# Mutating an antibody Fv against a bacterial winged helix-turn-helix domain-containing protein

Target sequence: MQYLEEYVYQKIWSELSDTDRNVLFALEGKEEMKIKDLRDKINMSSSLFSTYRDRLEKKGLIDTSKYGFIGLLLPRFSNFVEKQR

Starting Fv, numbered sequentially along each chain: VH: EVQLVESGGGVVQPGRSLRLSCAASGFTFSSDDMHWVRQAPGKGLEWVAVIHMNGILKYYADSVKGRFTISRDNSKSTLYLQMNNLRAEDTAVYYCARTPDDDDDIDGRGKYPLDYWGQGTLVTVSS VL: QSVLTQPPSVSAAPGQKVTISCSGSSSNIGRRAVSWYQQLPGTAPKLLIYDNSKRPSGIPDRFSGSKSGTSATLGITGLQTGDEADYYCGTQESLAFNTVFGGGTKLTVL

In silico complex, binder last:
């Protein structure tokens, strides 16, 4: 089952833009990070961030259910993201 | 006071190129995303392009993608639109506009108006 | 073909009230804040309402905005002849970077 999970993550990753990937890299595997801190870390305007947030949320990759916070939704996806560096 | 002043409009033949400029003053230009919006005579508003404050991330309407290039020089507080291979349907008044950066938008879900607009510069593409 | 749908025109007498509707989708108005722009004859658009219902400094409170579901409404009370203009709603697509506008509504004050 580990190989099927890796295949799914590779498929998802292949559909992401470079900026989508940079947002995920900046989360550093955290399940919770302040959106303000993330935006400051990647120097991204609030208006453009909204689109990347909505894209990643629609793909099921991030959790934004807590106001002002963002984190990785998938349990083992953080290790996969780190291997892509 | 925030001011945006477009220039570079004129009459050109189809297939030719034109470069528009937008001089900005009264705000920290390098902190805001900038847009071009156009309006054909007697028609509504059409968004053309946006450029991120860092000058690298750029996005275009499908109608101009591949022909137009948005750019900025933050050291000169100036926004540009390079328009290549112009067509009759590109005839419009071209406005520059800004989206204010909002540090209080914690969630990143709102408050992205085009809050200041220039007076526009007319581009006419005609034989 | 504007992304957002507005009536092409509305009219009323001075002192009266009008509303202007703006209809979008779950991917724009349904997820993002709506702005309204006033374009007086021969001038550039000017921000009138942002964040669905907020007025910038200098905009009188007889201009109001609201949003419900995938639709937004601009309200104007106490109509004046100086309110004759084209009015545009605008928002951002949630999954793209496009700013999208309605087709515009011409307000005539009779």
């Amino acid at each position: 089952m580990q190989y099927l999970e890796e295949y799914v993550y590779q498929k998802i990753w292949s559909e992401l833009s470079d900026t989508d990937r940079n947002v995920l890299f900046a989360l550093e595997g955290k399940e919770e990070m302040k959106i303000k801190d993330l935006r400051d870390k990647i120097n991204m305007s609030s208006s453009l961030f909204s689109t990347y947030r909505d894209r990643l949320e629609k793909k099921g990759l991030i959790d934004t259910s807590k106001y002002g916070f963002i984190g990785l939704l998938l349990p083992r996806f953080s290790n996969f993201v780190e291997k892509q560096r | 006071e925030v001011q945006l002043v477009e220039s570079g409009g004129g009459v050109v033949q189809p297939g030719r190129s034109l470069r528009l400029s937008c001089a900005a003053s009264g705000f920290t230009f390098s902190s805001d995303d900038m847009h071009w919006v156009r309006q054909a005579p007697g028609k509504g508003l059409e968004w053309v392009a946006v450029i991120h404050m860092n000058g690298i991330l750029k996005y275009y309407a499908d109608s101009v993608k591949g022909r137009f290039t948005i750019s900025r020089d933050n050291s000169k507080s100036t926004l540009y639109l390079q328009m290549n291979n112009l067509r009759a349907e590109d005839t419009a008044v071209y406005y520059c506009a800004r989206t204010p950066d909002d540090d209080d938008d914690i969630d990143g879900r709102g408050k992205y108006p085009l809050d200041y607009w220039g007076q526009g510069t007319l581009v006419t593409v005609s034989s | 073909q504007s992304v957002l749908t507005q009536p092409p025109s509305v009219s009323a007498a001075p002192g009266q009230k009008v509303t202007i509707s703006c209809s979008g989708s779950s991917s724009n108005i349904g997820r993002r804040a709506v702005s309204w722009y006033q374009q007086l004859p021969g001038t550039a658009p000017k921000l009138l309402i942002y964040d669905n219902s907020k007025r910038p400094s200098g905009i009188p409170d007889r201009f109001s905005g609201s949003k419900s579901g995938t639709s937004a409404t601009l309200g104007i009370t106490g109509l004046q002849t100086g309110d004759e203009a084209d009015y545009y709603c605008g928002t951002q697509e949630s999954l793209a970077f496009n700013t999208v506008f309605g087709g515009g509504t011409k307000l005539t004050v009779l």

All structures and binding effects described here were computed, and none were measured.

## Candidate 1: VH aspartate 33 to threonine and aspartate 102 to asparagine

VH Asp33, in CDR-H1, hydrogen-bonded to target Ser45, while Asp102, in CDR-H3, grazed Arg39 and Ser46. The pair was predicted to weaken binding, so the starting design remained the parent. Both replacements made only marginal contact. Threonine may have been too short to preserve the Ser45 bond.

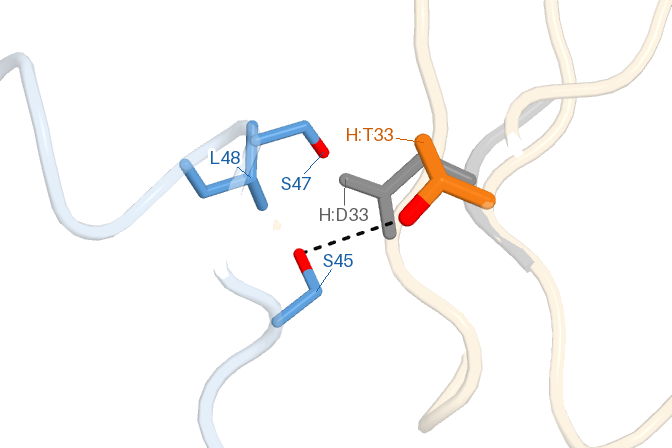
VH aspartate 33 to threonine beside target Ser45, Ser47 and Leu48, with the old side chain gray, the new one orange and target residues blue. These views use one predicted model apiece and draw its polar contacts as dashes; the text goes by what most predictions agree on, which may be fewer bonds.

## Candidate 2: VH histidine 52 to glutamine, arginine 109 to aspartate and tyrosine 112 to histidine; VL alanine 96 to leucine

VH His52, in CDR-H2, bonded to the target's Ser45 backbone and lay against Ser45 and Leu48. VH Arg109 pressed against the like-charged target Arg53, and VH Tyr112 covered target Ser46 and Ser47. The VL Ala96 backbone bonded to target Thr51.

These mutations were predicted to strengthen binding, and the candidate became the parent. VH Gln52 bonded to the backbones of both Asn43 and Ser45, and VH Asp109 formed a salt bridge with Arg53. VH His112 retained Ser47, and VL Leu96 kept the Thr51 bond. The extra backbone bond and the switch from repulsion to attraction probably helped, though neither was tested alone.

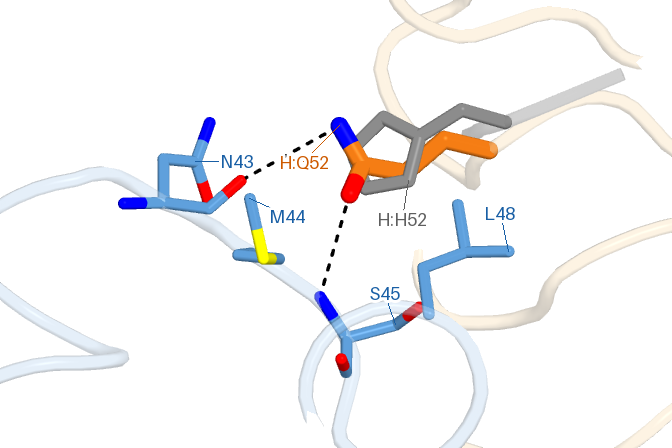
VH histidine 52 to glutamine beside target Asn43, Met44, Ser45 and Leu48.

## Candidate 3: VH asparagine 54 to aspartate; VL serine 94 to asparagine and phenylalanine 97 to tyrosine

VH Asn54 bonded to the target's Asn43 backbone. In CDR-L3, Ser94 skimmed the target, while Phe97 nestled among target Leu48, Thr51, Tyr52 and Arg55. Predicted binding weakened, and the parent stayed. VH Asp54 bonded to Asn43 and VL Asn94 remained peripheral, but VL Tyr97 lost most of the packing. Its hydroxyl may have suited this largely nonpolar patch poorly.

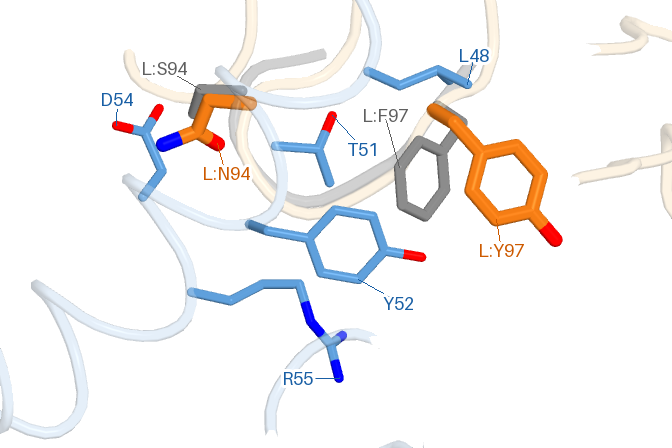
VL phenylalanine 97 to tyrosine and serine 94 to asparagine near target Leu48, Thr51, Tyr52, Asp54 and Arg55.

## Candidate 4: VH methionine 53 to tryptophan and aspartate 103 to lysine

VH Met53 rested on target Ser45, and VH Asp103 formed a salt bridge with target Lys36. The changes were predicted to strengthen binding and were carried forward. VH Trp53 lay against Asn43, while VH Lys103 gave up the salt bridge. Elsewhere, VH Leu57 reached Met44, and VH Asp105 and His112 gained bonds to Arg39 and Ser46, respectively. The broad indole and these adjustments may have outweighed the lost ion pair.

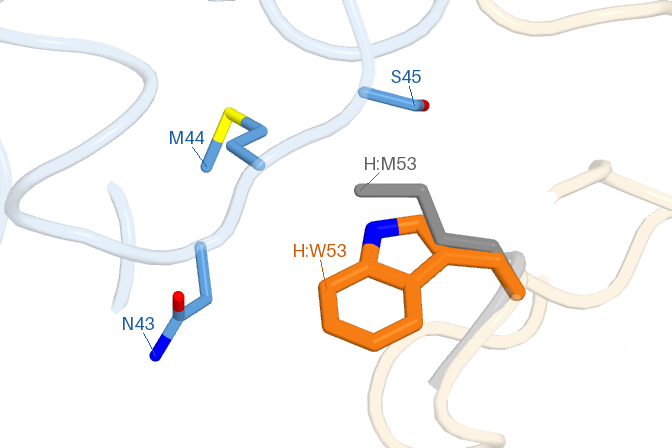
VH methionine 53 to tryptophan beside target Asn43, Met44 and Ser45.

## Candidate 5: VH glutamine 52 to tyrosine and aspartate 105 to histidine

VH Gln52 held its two backbone bonds and touched target Met44 and Leu48. VH Asp105 contacted target Ser46 and bonded through its backbone to Arg39. This candidate was predicted to weaken binding greatly and was discarded. VH Tyr52 kept only Leu48, and VH His105 only the Arg39 bond. A rigid ring probably could not reproduce glutamine's bonds to the target loop.

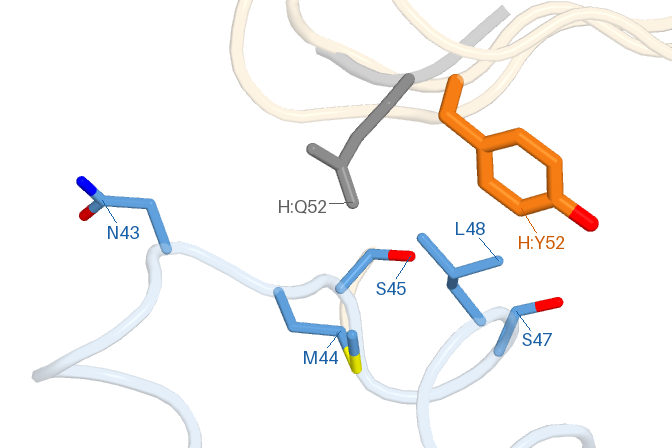
VH glutamine 52 to tyrosine near target Asn43, Met44, Ser45 and Leu48.

## Candidate 6: VH glutamine 52 to histidine; VL glutamate 93 to aspartate

VH Gln52 gripped the target's Asn43–Ser45 loop, whereas VL Glu93 only brushed target Thr51. Predicted binding weakened sharply, and the parent was retained. No reliable bound arrangement emerged. Losing glutamine seemed the likelier cause, although the starting design had accommodated histidine among different neighbors.

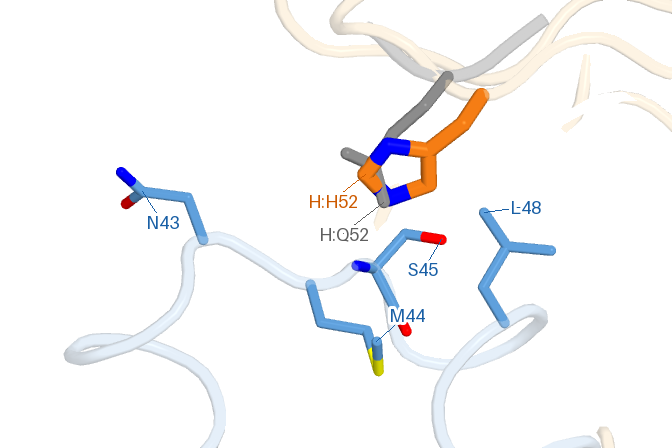
VH glutamine 52 to histidine beside target Asn43, Met44, Ser45 and Leu48.

## Candidate 7: VH tyrosine 59 to tryptophan, aspartate 102 to alanine and aspartate 105 to glutamine; VL phenylalanine 97 to valine

VH Tyr59 touched target Leu48 and bonded to target Tyr52, both also contacted by VL Phe97. VH Asp102 and Asp105 lay by target Arg39 and Ser46. The set was predicted to weaken binding substantially and was dropped. VH Trp59 kept tyrosine's contacts and VH Ala102 gained a backbone bond, but VH Gln105 lost Ser46 and VL Val97 lost Arg55. Thinner packing and less negative charge near Arg39 may both have contributed.

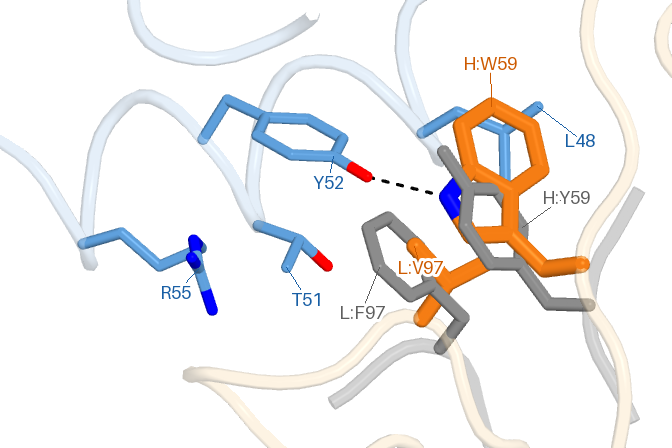
VL phenylalanine 97 to valine and VH tyrosine 59 to tryptophan near target Leu48, Thr51, Tyr52 and Arg55.

## Candidate 8: VH glutamine 52 to lysine, tyrosine 59 to valine and aspartate 109 to threonine; VL leucine 95 to phenylalanine

VH Gln52, Tyr59 and Asp109 bonded to the target loop, Tyr52 and Arg53, respectively. VL Leu95 lay along target Asp54, Arg55 and Lys58. A large weakening of binding was predicted, leaving the parent in place. The Fv could not be positioned with confidence, perhaps because several anchors changed at once.

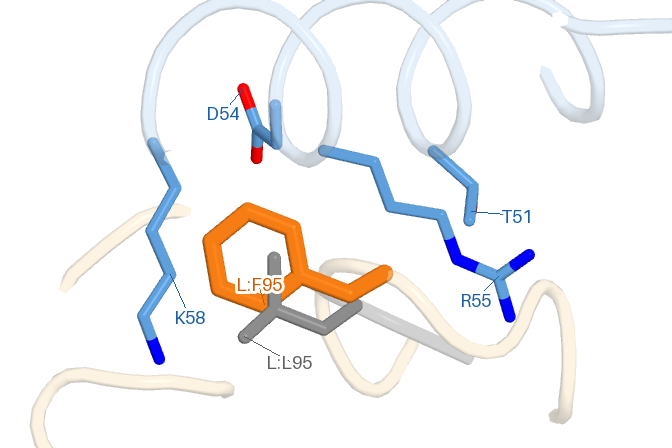
VL leucine 95 to phenylalanine, laid onto the parent's pose, near target Thr51, Asp54, Arg55 and Lys58.

## Candidate 9: VH isoleucine 106 to aspartate and histidine 112 to serine

VH Ile106 leaned on target Tyr67, and VH His112 bonded to target Ser46 and Ser47. Predicted binding was essentially unchanged, and the parent stayed. VH Asp106 still met Tyr67, while VH Ser112 only grazed Ser47. New backbone bonds from VH Asp102 and Lys103 to Arg39 may have offset the loss.

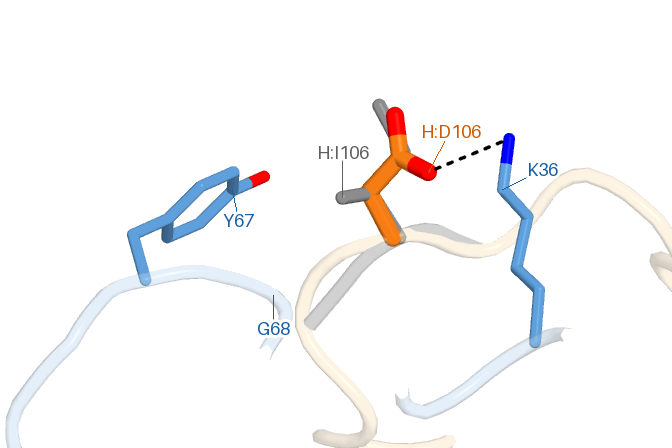
VH isoleucine 106 to aspartate near target Lys36, Tyr67 and Gly68.

## Candidate 10: VH lysine 103 to valine and aspartate 107 to tryptophan

VH Lys103 skimmed target Lys36 and Arg39. VH Asp107 touched target Tyr67 and bonded through its backbone to Arg53. The mutations were predicted to weaken binding and were not kept. VH Val103 stayed marginal, while VH Trp107 added packing on Ile35, Arg53 and Thr64. The contacts did not explain the decline, though removing an acid near Arg53 may have mattered.

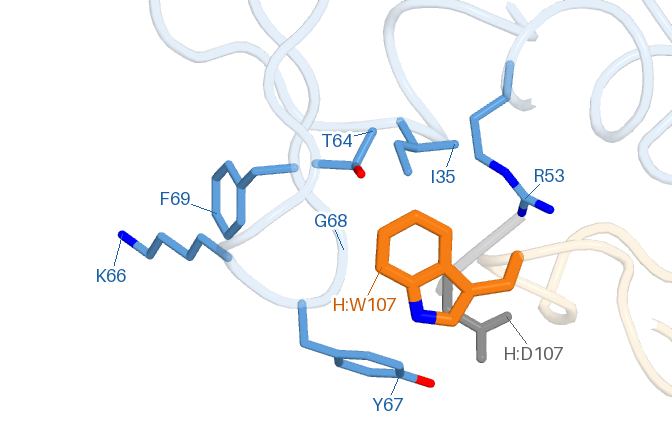
VH aspartate 107 to tryptophan among target Ile35, Arg53, Thr64 and Tyr67.

## Candidate 11: VH leucine 57 to serine and glycine 110 to serine

VH Leu57 covered target Met44 and Leu48, and VH Gly110 brushed target Ser46. Weaker binding was predicted, so the parent stood. VH Ser57 scarcely reached Leu48, VH Ser110 made no stable contact, and VH Asp101 lost contacts with Ser45 and Ser46. A small polar side chain probably covered the two hydrophobic residues poorly.

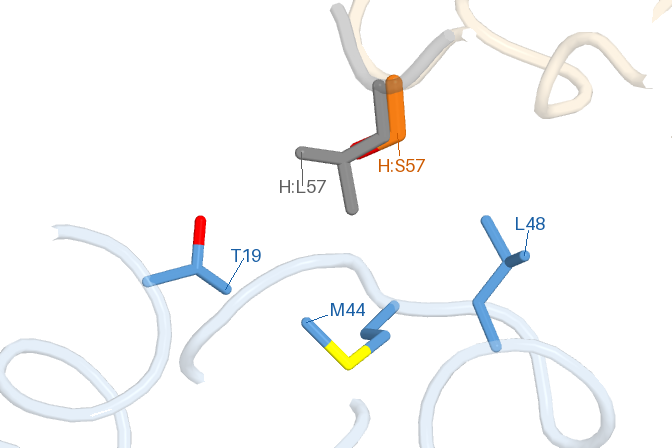
VH leucine 57 to serine near target Thr19, Met44 and Leu48.

## Candidate 12: VH lysine 103 to arginine and aspartate 105 to glutamate; VL arginine 31 to lysine and serine 94 to aspartate

VH Lys103 and Asp105 lay by target Arg39. VL Arg31, in CDR-L1, formed salt bridges with target Asp54 and Glu57, and VL Ser94 grazed Asp54. The combination was predicted to weaken binding and was set aside.

VH Arg103 gained a salt bridge with Asp40, and VH Glu105 bonded to Ser46. However, VL Lys31 disengaged, VL Asp94 brought like charge near Asp54, and VH Asp109 lost its bridge to Arg53. The poorer charge pairing probably outweighed the gains.

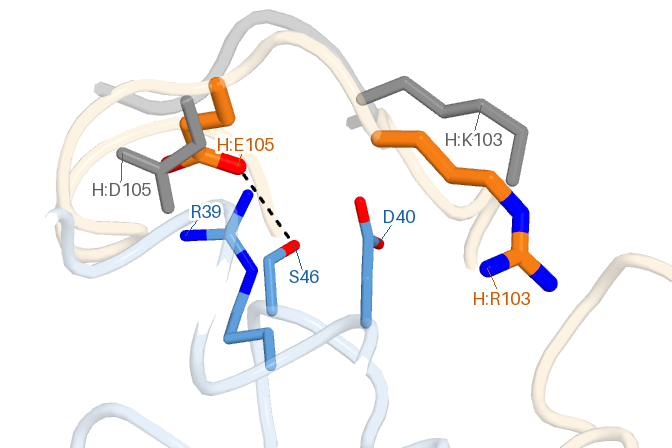
VH aspartate 105 to glutamate and lysine 103 to arginine near target Arg39, Asp40 and Ser46.

## Candidate 13: VH aspartate 107 to arginine; VL glutamate 93 to aspartate and leucine 96 to phenylalanine

VH Asp107 sat by target Arg53 and Tyr67. VL Glu93 brushed target Thr51, to which the VL Leu96 backbone bonded. Predicted binding weakened, and the parent remained. Those contacts survived, but VH Arg107 put positive charge beside Arg53, a plausible penalty. VL Asp93 was compatible with a bound pose here, pointing further toward VH His52 in candidate 6.

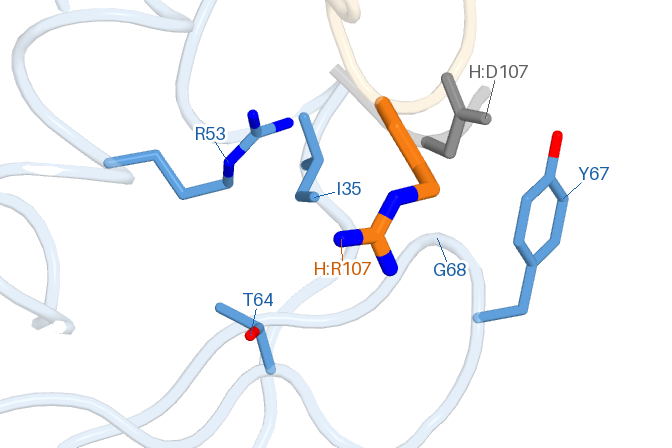
VH aspartate 107 to arginine near target Ile35, Arg53, Thr64 and Tyr67.

## Candidate 14: VH asparagine 54 to lysine and leucine 57 to valine; VL leucine 95 to proline and phenylalanine 97 to methionine

VH Asn54 grazed target Asn43, and VH Leu57 covered Met44 and Leu48. VL Leu95 and Phe97 lined the target helix from Leu48 to Lys58. The changes were predicted to weaken binding severely and were abandoned. No dependable complex was obtained. Altering three packing residues together, including placing a backbone-constraining proline in CDR-L3, may have spoiled the fit.

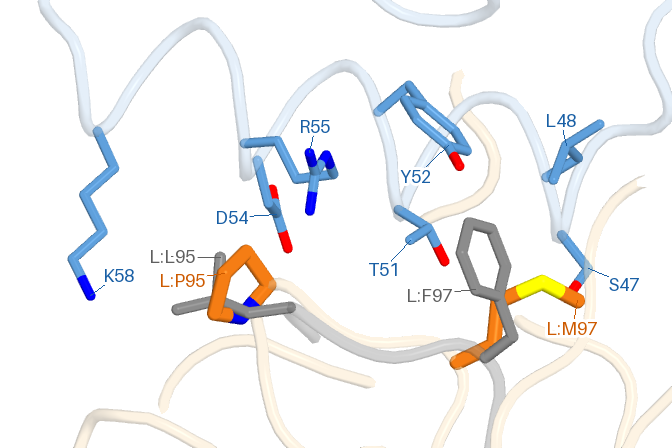
VL leucine 95 to proline and phenylalanine 97 to methionine near target Leu48, Thr51, Tyr52, Arg55 and Lys58.

## Candidate 15: VH aspartate 105 to glutamine and aspartate 107 to leucine; VL glutamate 93 to glutamine

VH Asp105 and Asp107 made backbone bonds to target Arg39 and Arg53, respectively, while VL Glu93 skimmed Thr51. Neutralizing all three was predicted to weaken binding, and the parent was kept. Both bonds disappeared as VH Gln105 moved to Lys36 and VH Leu107 drifted to marginal contact. VL Gln93 stayed peripheral. The acids may have helped hold CDR-H3 against this basic surface.

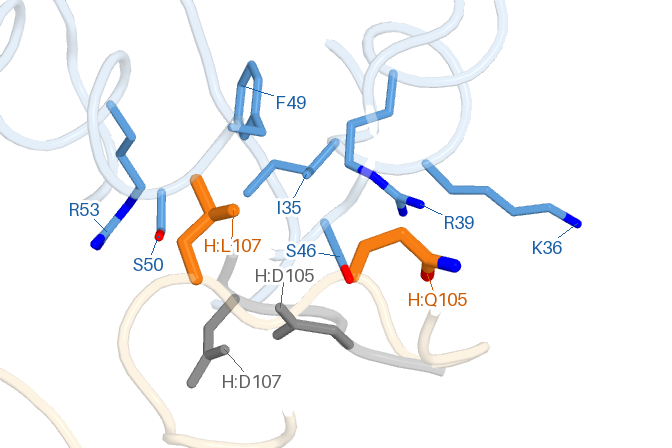
VH aspartate 107 to leucine and aspartate 105 to glutamine, with the parent laid onto the new pose, near target Ile35, Lys36, Arg39, Ser46 and Arg53.

## Candidate 16: VH isoleucine 56 to threonine, threonine 99 to glutamate and glycine 110 to proline

VH Ile56 had no stable target contact, while VH Thr99 and Gly110 only brushed target Ser47 and Ser46, respectively. The trio was predicted to strengthen binding and became the parent.

VH Thr56 stayed clear, but Ser47 gained bonds from VH Glu99 and VL Gln92 and packing from VH Pro110. VH Asp101 formed a salt bridge with Arg39, although three hydrogen bonds were lost elsewhere. Glutamate's reach and proline's stiffening of the loop may both have helped.

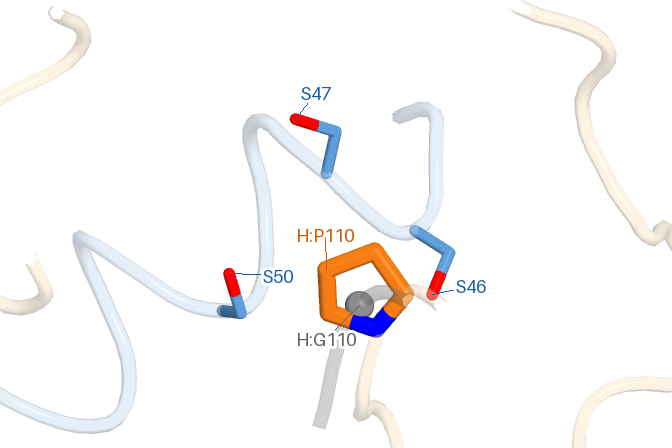
VH glycine 110 to proline beside target Ser46, Ser47 and Ser50.

## Candidate 17: VH glutamine 52 to histidine, tryptophan 53 to valine and isoleucine 106 to aspartate; VL arginine 32 to tyrosine

VH Gln52 and Trp53 held the target's Asn43 loop, and VH Ile106 touched Tyr67. VL Arg32 bonded to target Ser50 and formed a salt bridge with Asp54. Binding was predicted to weaken markedly, so the parent stayed. VH His52 kept only Leu48, VH Val53 and Asp106 were marginal, and VL Tyr32 made just a hydrogen bond to Asp54. Both chains lost anchors, which probably explained the large decline.

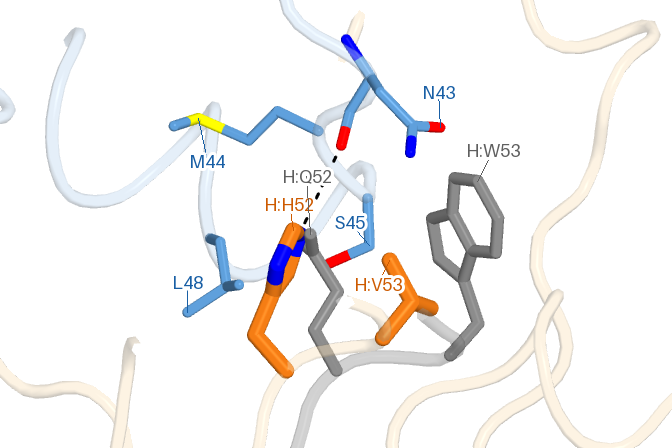
VH glutamine 52 to histidine and tryptophan 53 to valine beside target Asn43, Met44, Ser45 and Leu48.

## Candidate 18: VH glutamine 52 to tryptophan and tryptophan 53 to aspartate

VH Gln52 bonded to the target's Asn43 and Ser45 backbones, and VH Trp53 rested on Asn43. The pair was predicted to weaken binding and was not adopted. VH Trp52 lay against Asn43, Met44 and Leu48 without those bonds, and VH Asp53 lost contact. Added bulk apparently could not make up for the losses.

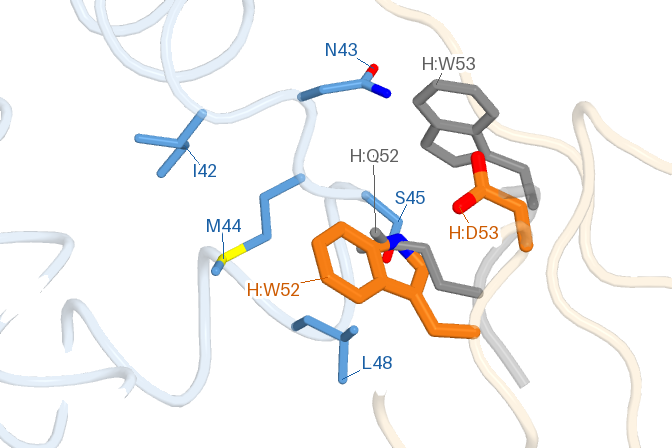
VH glutamine 52 to tryptophan and tryptophan 53 to aspartate near target Asn43, Met44, Ser45 and Leu48.

## What the predictions favored against this target

Candidate 16, which also carried the mutations of candidates 2 and 4, was the best design. It was predicted to bind far more strongly than the start, with a confidently modelled interface.

Final sequence: VH: EVQLVESGGGVVQPGRSLRLSCAASGFTFSSDDMHWVRQAPGKGLEWVAVIQWNGTLKYYADSVKGRFTISRDNSKSTLYLQMNNLRAEDTAVYYCAREPDDKDDIDGDPKHPLDYWGQGTLVTVSS VL: QSVLTQPPSVSAAPGQKVTISCSGSSSNIGRRAVSWYQQLPGTAPKLLIYDNSKRPSGIPDRFSGSKSGTSATLGITGLQTGDEADYYCGTQESLLFNTVFGGGTKLTVL

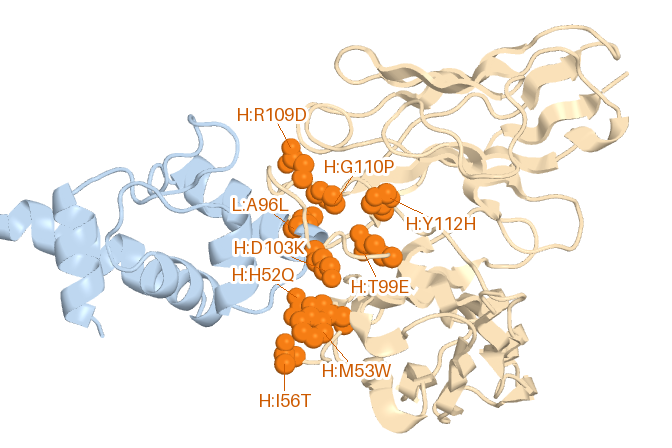
The final complex, with the target pale blue, the Fv pale orange and side chains that differ from the start as orange spheres.

Because mutations came in groups, each position's role remained an inference. At the target's Asn43–Ser45 loop, the predictions favored an amide that bonded to the backbone, VH Gln52, beside a broad ring, VH Trp53. Target Met44, Leu48, Tyr52 and Arg55 suited nonpolar cover from VH Leu57 and Tyr59 and VL Leu95 and Phe97. Target Ser47 suited a long hydrogen-bond acceptor and a compact ring, VH Glu99 and Pro110.

The predictions also favored complementary charge: aspartates at VH 101 and 105 by target Arg39 and at VH 107 and 109 by Arg53, with arginines at VL 31 and 32 facing the acidic Asp54 and Glu57. They disfavored replacing VH Gln52 or VL Phe97, shrinking VH Leu57, and adding like charge beside target Arg53 or Asp54.